# An antibody Fv against an OmpR family response regulator

The starting design is an antibody Fv that sits over a loop and neighboring helices of its target, a DNA-binding OmpR family response regulator from an unclassified Rhodanobacter, possibly represented by just one domain. All structures and binding changes here are a computational model's predictions rather than experimental observations.

Target: MTYKPRVLMVEDEVFIAMVLDDLLSDAGYEVHGVTSLAEGLRVSKIDGFDAAILDVNLGRDLVFPLAEQLREQGVPFVFASGYGKEEIPQDFHNYETLLKPYDSKTMLKAVATLLCDREKV

Starting design: VH: QVQLVQSGGGLVKPGGSLRLSCAASGFPFSKYWMSWIRQAPGKGLEWVSDISKDGGTTEYADFVKGRLTISRDNVKNSMYLHMNSLRVEDTAVYYCARILSGFLVWGQGTLVTVSA VL: EIVMTQSPGTLSLSPGETATLSCRASQMIEGYGVAWYQQRRGQAPRLLIYGGKYRATDTPDRFRGSGSGTDFILTISRLEPEDFAVYYCQYSDDDDRTFGQGTKLEIK

In silico complex, binder last:
Amino acid sequence: MTYKPRVLMVEDEVFIAMVLDDLLSDAGYEVHGVTSLAEGLRVSKIDGFDAAILDVNLGRDLVFPLAEQLREQGVPFVFASGYGKEEIPQDFHNYETLLKPYDSKTMLKAVATLLCDREKV
Amino acid sequence: QVQLVQSGGGLVKPGGSLRLSCAASGFPFSKYWMSWIRQAPGKGLEWVSDISKDGGTTEYADFVKGRLTISRDNVKNSMYLHMNSLRVEDTAVYYCARILSGFLVWGQGTLVTVSA
Amino acid sequence: EIVMTQSPGTLSLSPGETATLSCRASQMIEGYGVAWYQQRRGQAPRLLIYGGKYRATDTPDRFRGSGSGTDFILTISRLEPEDFAVYYCQYSDDDDRTFGQGTKLEIK
Repeated sequence: MTYKPRVLMVEDEVFIAMVLDDLLSDAGYEVHGVTSLAEGLRVSKIDGFDAAILDVNLGRDLVFPLAEQLREQGVPFVFASGYGKEEIPQDFHNYETLLKPYDSKTMLKAVATLLCDREKV
Repeated sequence: QVQLVQSGGGLVKPGGSLRLSCAASGFPFSKYWMSWIRQAPGKGLEWVSDISKDGGTTEYADFVKGRLTISRDNVKNSMYLHMNSLRVEDTAVYYCARILSGFLVWGQGTLVTVSA
Repeated sequence: EIVMTQSPGTLSLSPGETATLSCRASQMIEGYGVAWYQQRRGQAPRLLIYGGKYRATDTPDRFRGSGSGTDFILTISRLEPEDFAVYYCQYSDDDDRTFGQGTKLEIK
């Protein structure tokens, strides 16, 4: 009956992904975690998501092709980055970027804000 | 300054061995996958091997056939290509490169010549 | 295994002209895995385009990557003398890491 917001989580470090999955699931979100750019692109074409969390460095790939696809789909997202906005193309600077390492409270607030902004309109 | 500096090439007879070294500076080496690419004289680029951030995953081109081994030492910010059972067709300039959506950072190249 | 085939093998043009370099994949691929490299004589390769269309750091805006499916294009507008070099496309994903054989762009 109660809808759980669906959150796409893209993080190539398996242990970090597990910790983040637990955090977001405990907060009441339906989490879909992927560890690669390819998988993220695939799932975003076939599933609908209410928000996304995008680690900029996905091992061998940068996340920006997926960010472009999500932007075109109207899916709000945040970046997680080790270097902040310096590694992010300028046309994505209007999206929030969380500097790694971030704490749980910061991530949960960012996701809640994404979902609140989407609901408006 | 972001840099990859290579060493360890040279002339070796068929069946011989060499170790190529690639020393990184100016970036957090342990946060990147790394690669070896080679180029025979007058020929195109050919992928050799990739290694993951922690060294736990290694991948090789089919022509390697267990003769070449990639490794890394994240304390020394260095990557290696251990070359054994070398053949004349392994003669090439070998480049190390940092992986992130292609190869943005390249070493200067190290010539390996395998000749009787 | 995916094979990347470049055409033409050699392209002869003059400064100021526009070069169109083709790279064809042996099967349908995702463009995000496509990269383009320039190699000037005696130098290491230089990344120009990643993700099929994104310019790498310091790549001039006269270089444009495009294409999808099996056909990928590097367009170089207003050719400068330093642009006459060899160009390689590459496809990479979790399973494949293949370079095209190269296109030599030479001065007419």

Numbering runs sequentially along each chain. Heavy-chain W33, I99 and L100 pack against the target's loop residue R60, which forms salt bridges with heavy-chain D50 and E59 and light-chain D94. Heavy-chain K53 pairs with target D12 and E13. Light-chain Y32, Y50 and Y54 cover an adjoining, largely hydrophobic surface, while light-chain K53 pairs with target E68.

## The R60 loop and its surroundings

Problem: How does heavy-chain Y32G/D50E/S101K compare with the start?

Solution: Computed binding goes down sharply, and the candidate has no reliable pose. D50E lengthens a salt-bridge partner of target R60, S101K puts a long cation against the same loop, and Y32G removes a marginal contact. Crowding is plausible, but no mutation is isolated. The start remains the running best.

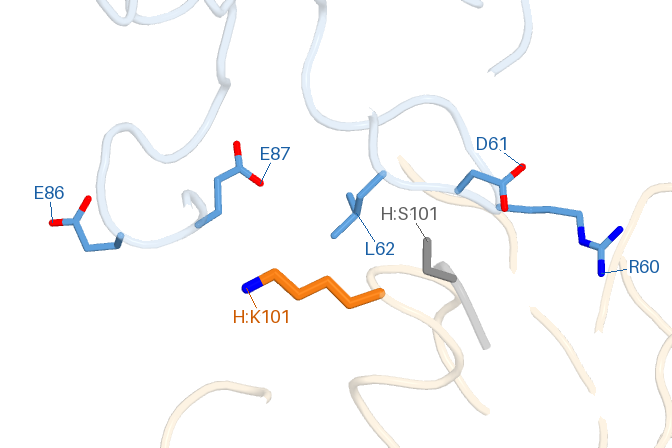
Heavy-chain S101K near target R60, D61 and L62, with the old side chain gray, the new one orange and target residues blue. Dashes in these pictures mark polar contacts in a single prediction; only those that persist from model to model count as bonds in the text.

Problem: What does heavy-chain P28D/S101G do?

Solution: Predicted binding is improved, and this candidate becomes the running best. In CDR-H1, D28 replaces proline's packing on target Y83 with a backbone hydrogen bond. In CDR-H3, G101 gives up serine's contacts with target L62 but keeps the backbone-to-backbone bond with R60. Heavy-chain K31 also gains a backbone bond to target N57. Removing proline frees a backbone NH and glycine needs little room, so either may help.

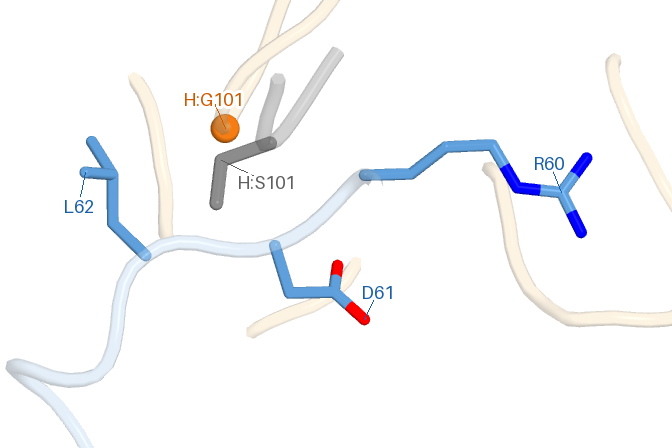
Heavy-chain S101G beside target R60, D61 and L62.

Problem: How does heavy-chain W33Y/K53N fare against the new running best?

Solution: It is strongly disfavored by the calculation. Y33 still packs on target G59 and R60, but the short, neutral N53 loses lysine's salt bridges to target D12 and E13. The heavy-chain E59 bridge to target R60 and the K31 bond to target N57 also vanish. Lost charge pairing is a likely cause, though the smaller ring may contribute.

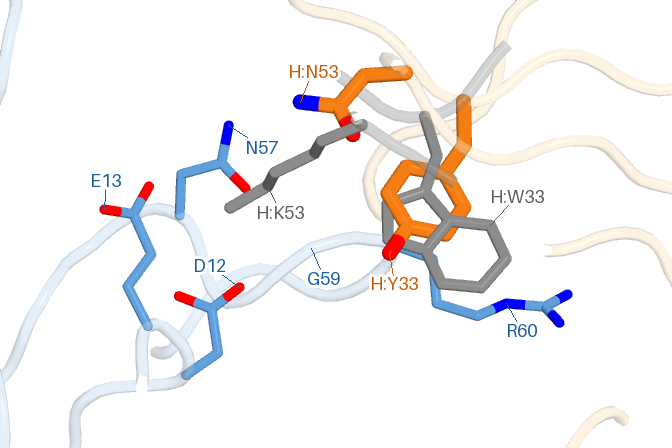
Heavy-chain W33Y/K53N with target D12, E13, G59 and R60.

Problem: What follows from heavy-chain D28M/W33D with light-chain R97L?

Solution: Predicted affinity decreases steeply, with no dependable pose. R97L removes a positive charge near target R60, which might seem helpful. However, W33D strips away the broad ring covering target G59 and R60, and D28M changes the residue bonded to target Y83. Lost aromatic packing may outweigh any electrostatic relief.

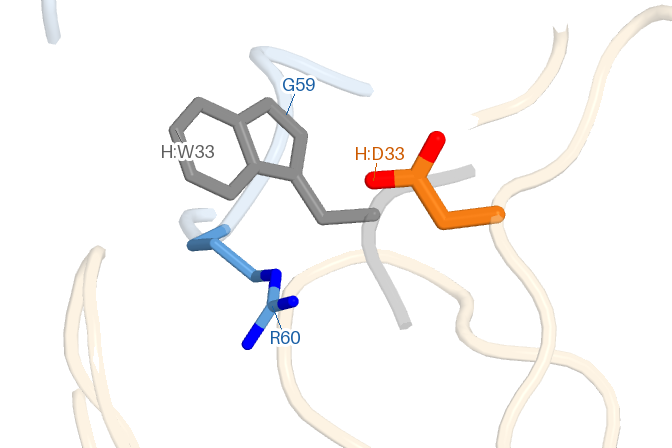
Heavy-chain W33D near target G59 and R60.

Problem: Does heavy-chain E59N/G101L suit this loop?

Solution: Computed binding goes down a long way, and the model cannot settle on a placement. E59N neutralizes a salt-bridge partner of target R60, while leucine adds bulk where G101 meets that residue's backbone. Either could unseat the loop.

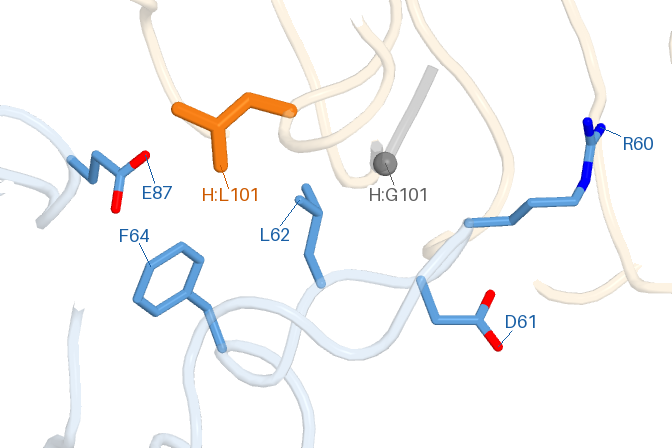
Heavy-chain G101L near target R60, D61, L62 and F64.

## The hydrophobic patch and the loop beside it

Problem: What happens with heavy-chain I99D/G101S and light-chain Y50F?

Solution: The modelled interface deteriorates greatly. D99 loses isoleucine's packing on target R60 without forming a salt bridge, and S101 only grazes the loop. F50 keeps tyrosine's packing on target L62 and F64 and adds P89, but the pose shifts, taking light-chain Y32 off target L41. An opposite charge alone does not appear to replace a snug fit against arginine.

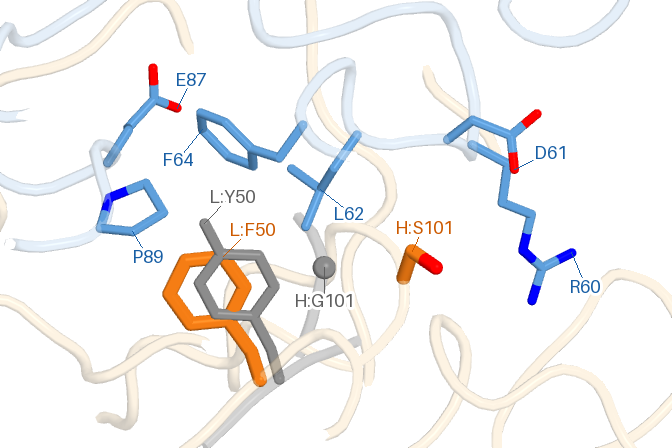
Light-chain Y50F and heavy-chain G101S near target R60, L62, F64 and P89, with the old binder laid onto the new pose.

Problem: What is the effect of heavy-chain L100I with light-chain Y32F?

Solution: Predicted binding is greatly reduced, and no trustworthy pose emerges. In the running best, L100 packs on target N57 and L62, and Y32 on target L37, L41 and P65. Moving a branch and removing a hydroxyl are modest changes, so the old contacts do not readily explain the size of the loss.

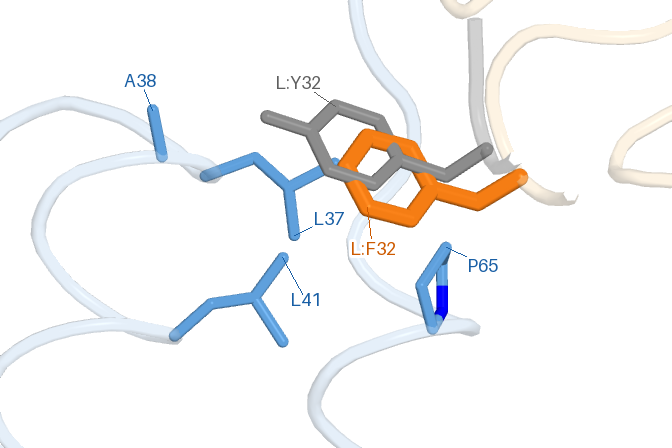
Light-chain Y32F facing target L37, A38, L41 and P65.

Problem: How does heavy-chain D50Q/I99Y compare?

Solution: Predicted affinity decreases. Y99 keeps the packing on target R60 and adds a hydrogen bond to its backbone, but neutral Q50 retains only a glancing contact in place of the salt bridge. Light-chain Y54 also shifts from target F64 and P65 toward P89. The new bond apparently cannot offset these changes.

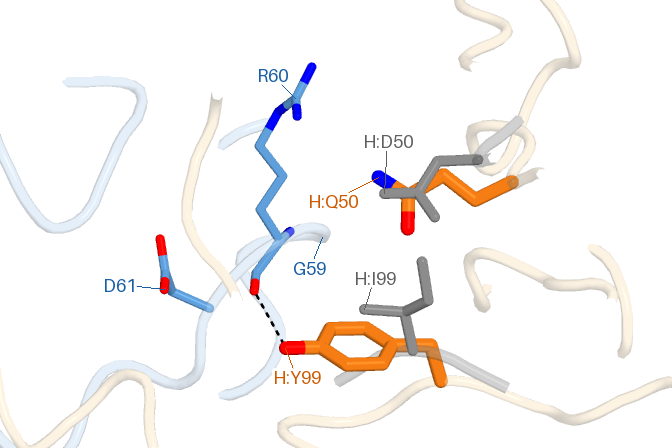
Heavy-chain I99Y/D50Q beside target G59, R60 and D61.

Problem: What comes of heavy-chain F27A/K53R with light-chain Y50A?

Solution: The calculation disfavors it. R53 keeps the salt bridge to target D12 and hydrogen-bonds to N57, but merely packs on E13. A50 loses the framework tyrosine's packing on target L62 and F64. Position 27 stays marginal, although neighboring D28 loses its bond to target Y83. The missing tyrosine ring is a reasonable suspect, leaving arginine's own effect unresolved.

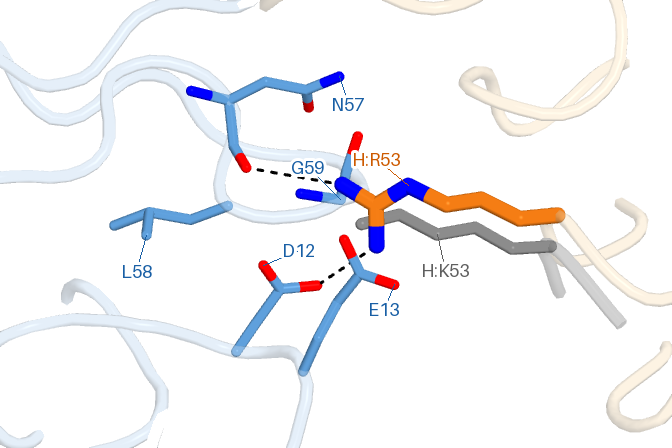
Heavy-chain K53R near target D12, E13 and N57.

## CDR-H3 and the neighboring light-chain positions

Problem: What does heavy-chain G101S with light-chain I29V do?

Solution: Computed binding goes down. Serine restores the hydrogen bond to target L62's backbone, yet heavy-chain D28 and Y32 lose hold of target Y83, and heavy-chain K31 of target N57. Light-chain position 29 has no lasting target contact either way. A local gain may be coming at the expense of CDR-H1.

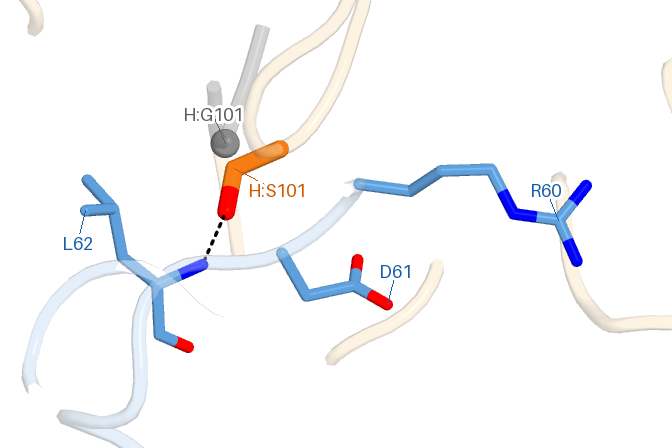
Heavy-chain G101S against target R60, D61 and L62.

Problem: How does heavy-chain G101N with light-chain V34L/S92A perform?

Solution: Predicted binding is much reduced. N101 keeps the backbone bond to target R60 and both bonds to and packs on L62. However, heavy-chain D28 and Y32 again lose target Y83, and light-chain Y54 loses its bond to target F64's backbone. Neither light-chain mutation makes steady target contact, though either could alter packing within the Fv.

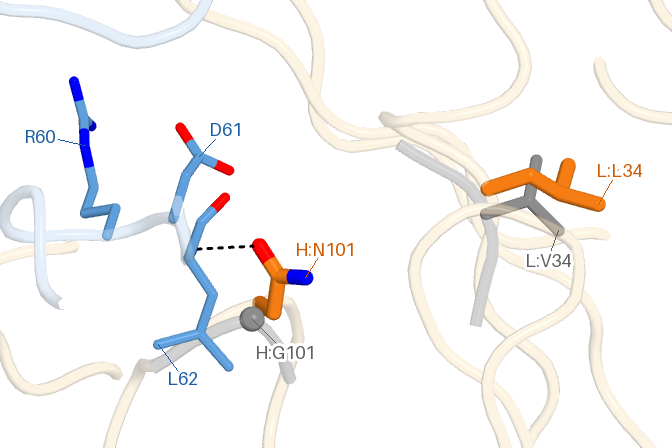
Heavy-chain G101N and light-chain V34L, with target R60, D61 and L62.

Problem: What results from heavy-chain D28T/G101S with light-chain D96S?

Solution: The modelled interface deteriorates. S101 again bonds to target L62's backbone, and heavy-chain L100 gains packing on target R60 and D61, but T28 only brushes target Y83 where D28 made a hydrogen bond. Light-chain position 96 stays out of steady contact. Extra contacts around position 101 again bring no net predicted benefit.

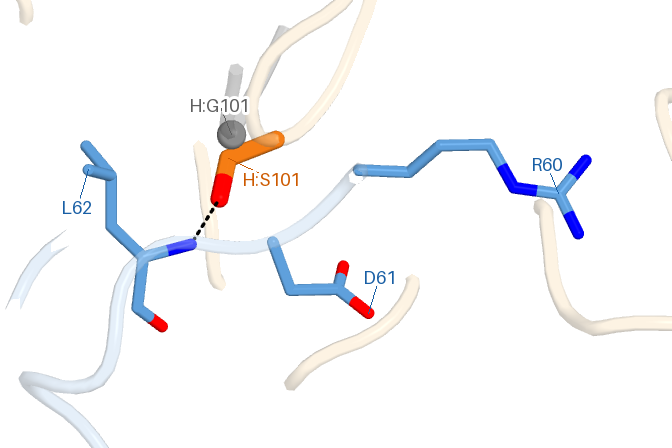
Heavy-chain G101S with target R60, D61 and L62.

## The aromatic contacts and the CDR periphery

Problem: How does light-chain Y32I/Y50L fare?

Solution: Predicted affinity decreases drastically, leaving the placement uncertain. Y32 covers target L37, L41 and P65, and Y50 covers L62 and F64. The replacements are hydrophobic but shorter and branched, suggesting that this patch needs reach and shape as well as nonpolar surface.

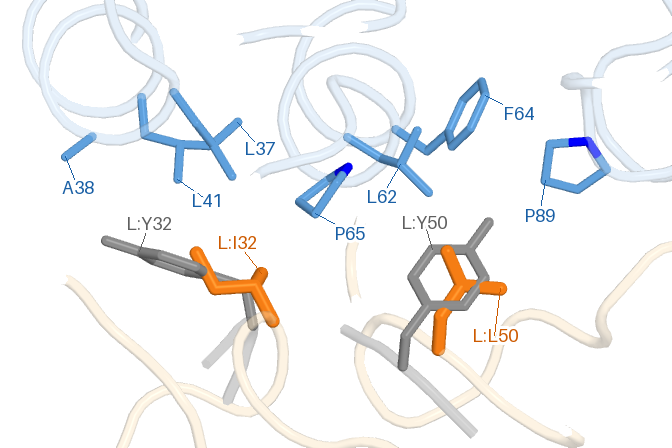
Light-chain Y32I/Y50L near target L37, L41, L62, F64 and P65.

Problem: What about light-chain Y32M/D94I?

Solution: The calculation disfavors it heavily. M32 retains packing on target L41 but loses L37 and P65. D94 has only a faint contact with target R60 in the running best, and I94 has no steady one. Methionine probably covers too little of the patch, though losing an acid near R60 could also matter.

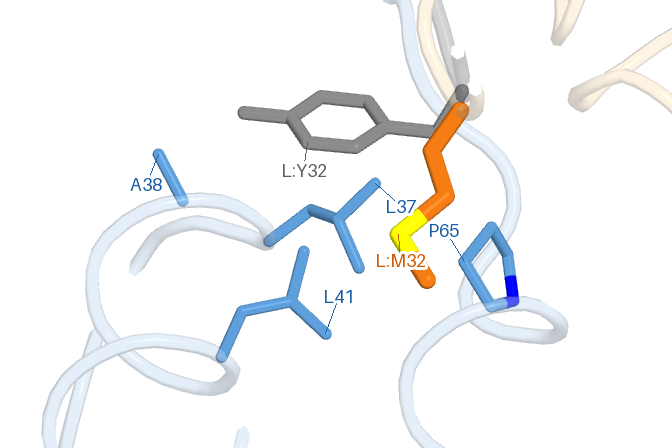
Light-chain Y32M facing target L37, A38, L41 and P65.

Problem: What follows from heavy-chain W33V/D50S with light-chain Y50L?

Solution: Computed binding goes down severely, and no convincing pose is found. The candidate removes the ring over target G59 and R60, a salt bridge to R60, and the ring on target L62 and F64. These combined losses plausibly explain the result, but their shares cannot be separated.

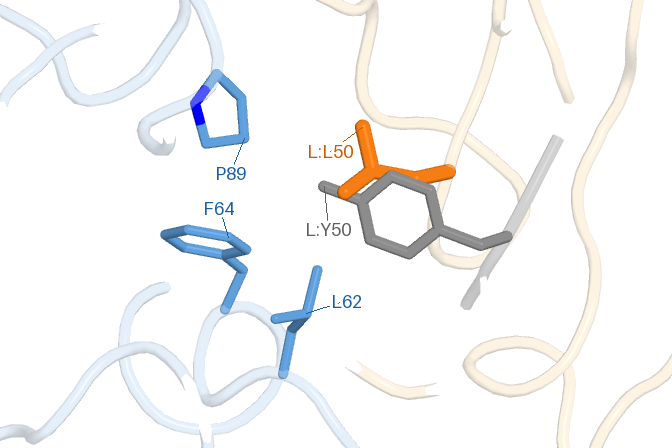
Light-chain Y50L near target L62, F64 and P89.

Problem: What does heavy-chain L104A with light-chain I29V/D96S do?

Solution: Predicted affinity increases, making this the running best. None of these positions steadily touches the target before or after. Heavy-chain L100 gains packing on target D61, while light-chain Y54 loses its bond to target F64's backbone. The contacts do not explain the gain, though smaller side chains might let the loops settle differently. I29V and D96S each appeared earlier alongside heavy-chain G101S, which casts further suspicion on that serine.

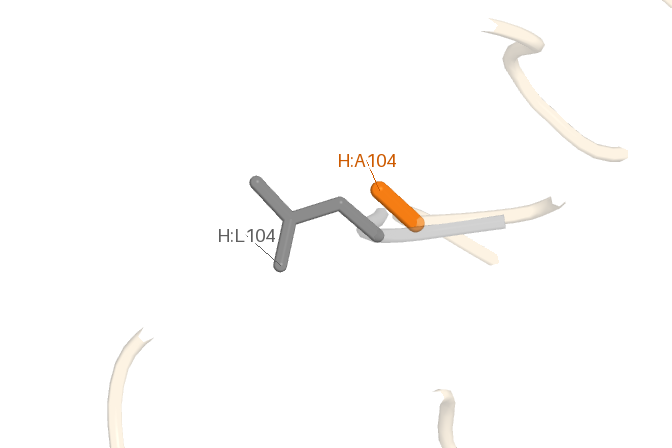
Heavy-chain L104A, with no target residue close enough to be drawn.

## The whole interface

The best design overall carries heavy-chain P28D/S101G/L104A and light-chain I29V/D96S. Its predicted binding is greatly improved over the start, and its interface is modelled with confidence.

Final design: VH: QVQLVQSGGGLVKPGGSLRLSCAASGFDFSKYWMSWIRQAPGKGLEWVSDISKDGGTTEYADFVKGRLTISRDNVKNSMYLHMNSLRVEDTAVYYCARILGGFAVWGQGTLVTVSA VL: EIVMTQSPGTLSLSPGETATLSCRASQMVEGYGVAWYQQRRGQAPRLLIYGGKYRATDTPDRFRGSGSGTDFILTISRLEPEDFAVYYCQYSDDDSRTFGQGTKLEIK

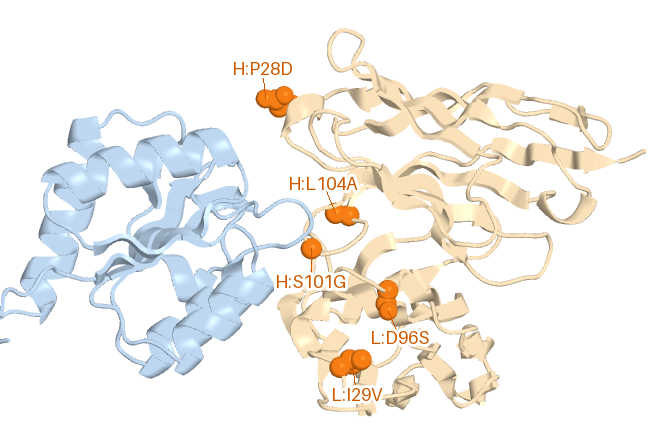
The whole final complex, with the target pale blue, the binder pale orange and side chains that differ from the start as orange spheres.

Because mutations came in groups, preferences at individual positions are inferences. Around target R60, the predictions favor acids at heavy-chain 50 and 59, a broad aromatic ring at heavy-chain 33, and hydrophobic packing from heavy-chain I99 and L100. They favor glycine at heavy-chain 101, where backbone meets backbone; every candidate that replaces it does worse, even when it adds local contacts.

On the flanks, the predictions favor heavy-chain K53 against target D12 and E13, light-chain K53 against target E68, and backbone bonds from heavy-chain D28 and K31 to target Y83 and N57, respectively. Tyrosines at light-chain 32, 50 and 54 suit the hydrophobic surface formed by target L37, L41, L62, F64 and P65. Smaller residues at heavy-chain 104 and light-chain 29 and 96 are favored as a set.

The predictions argue against shrinking the interface's aromatic rings, neutralizing its salt bridges, or adding bulk where the binder meets the backbone of the target's R60 loop.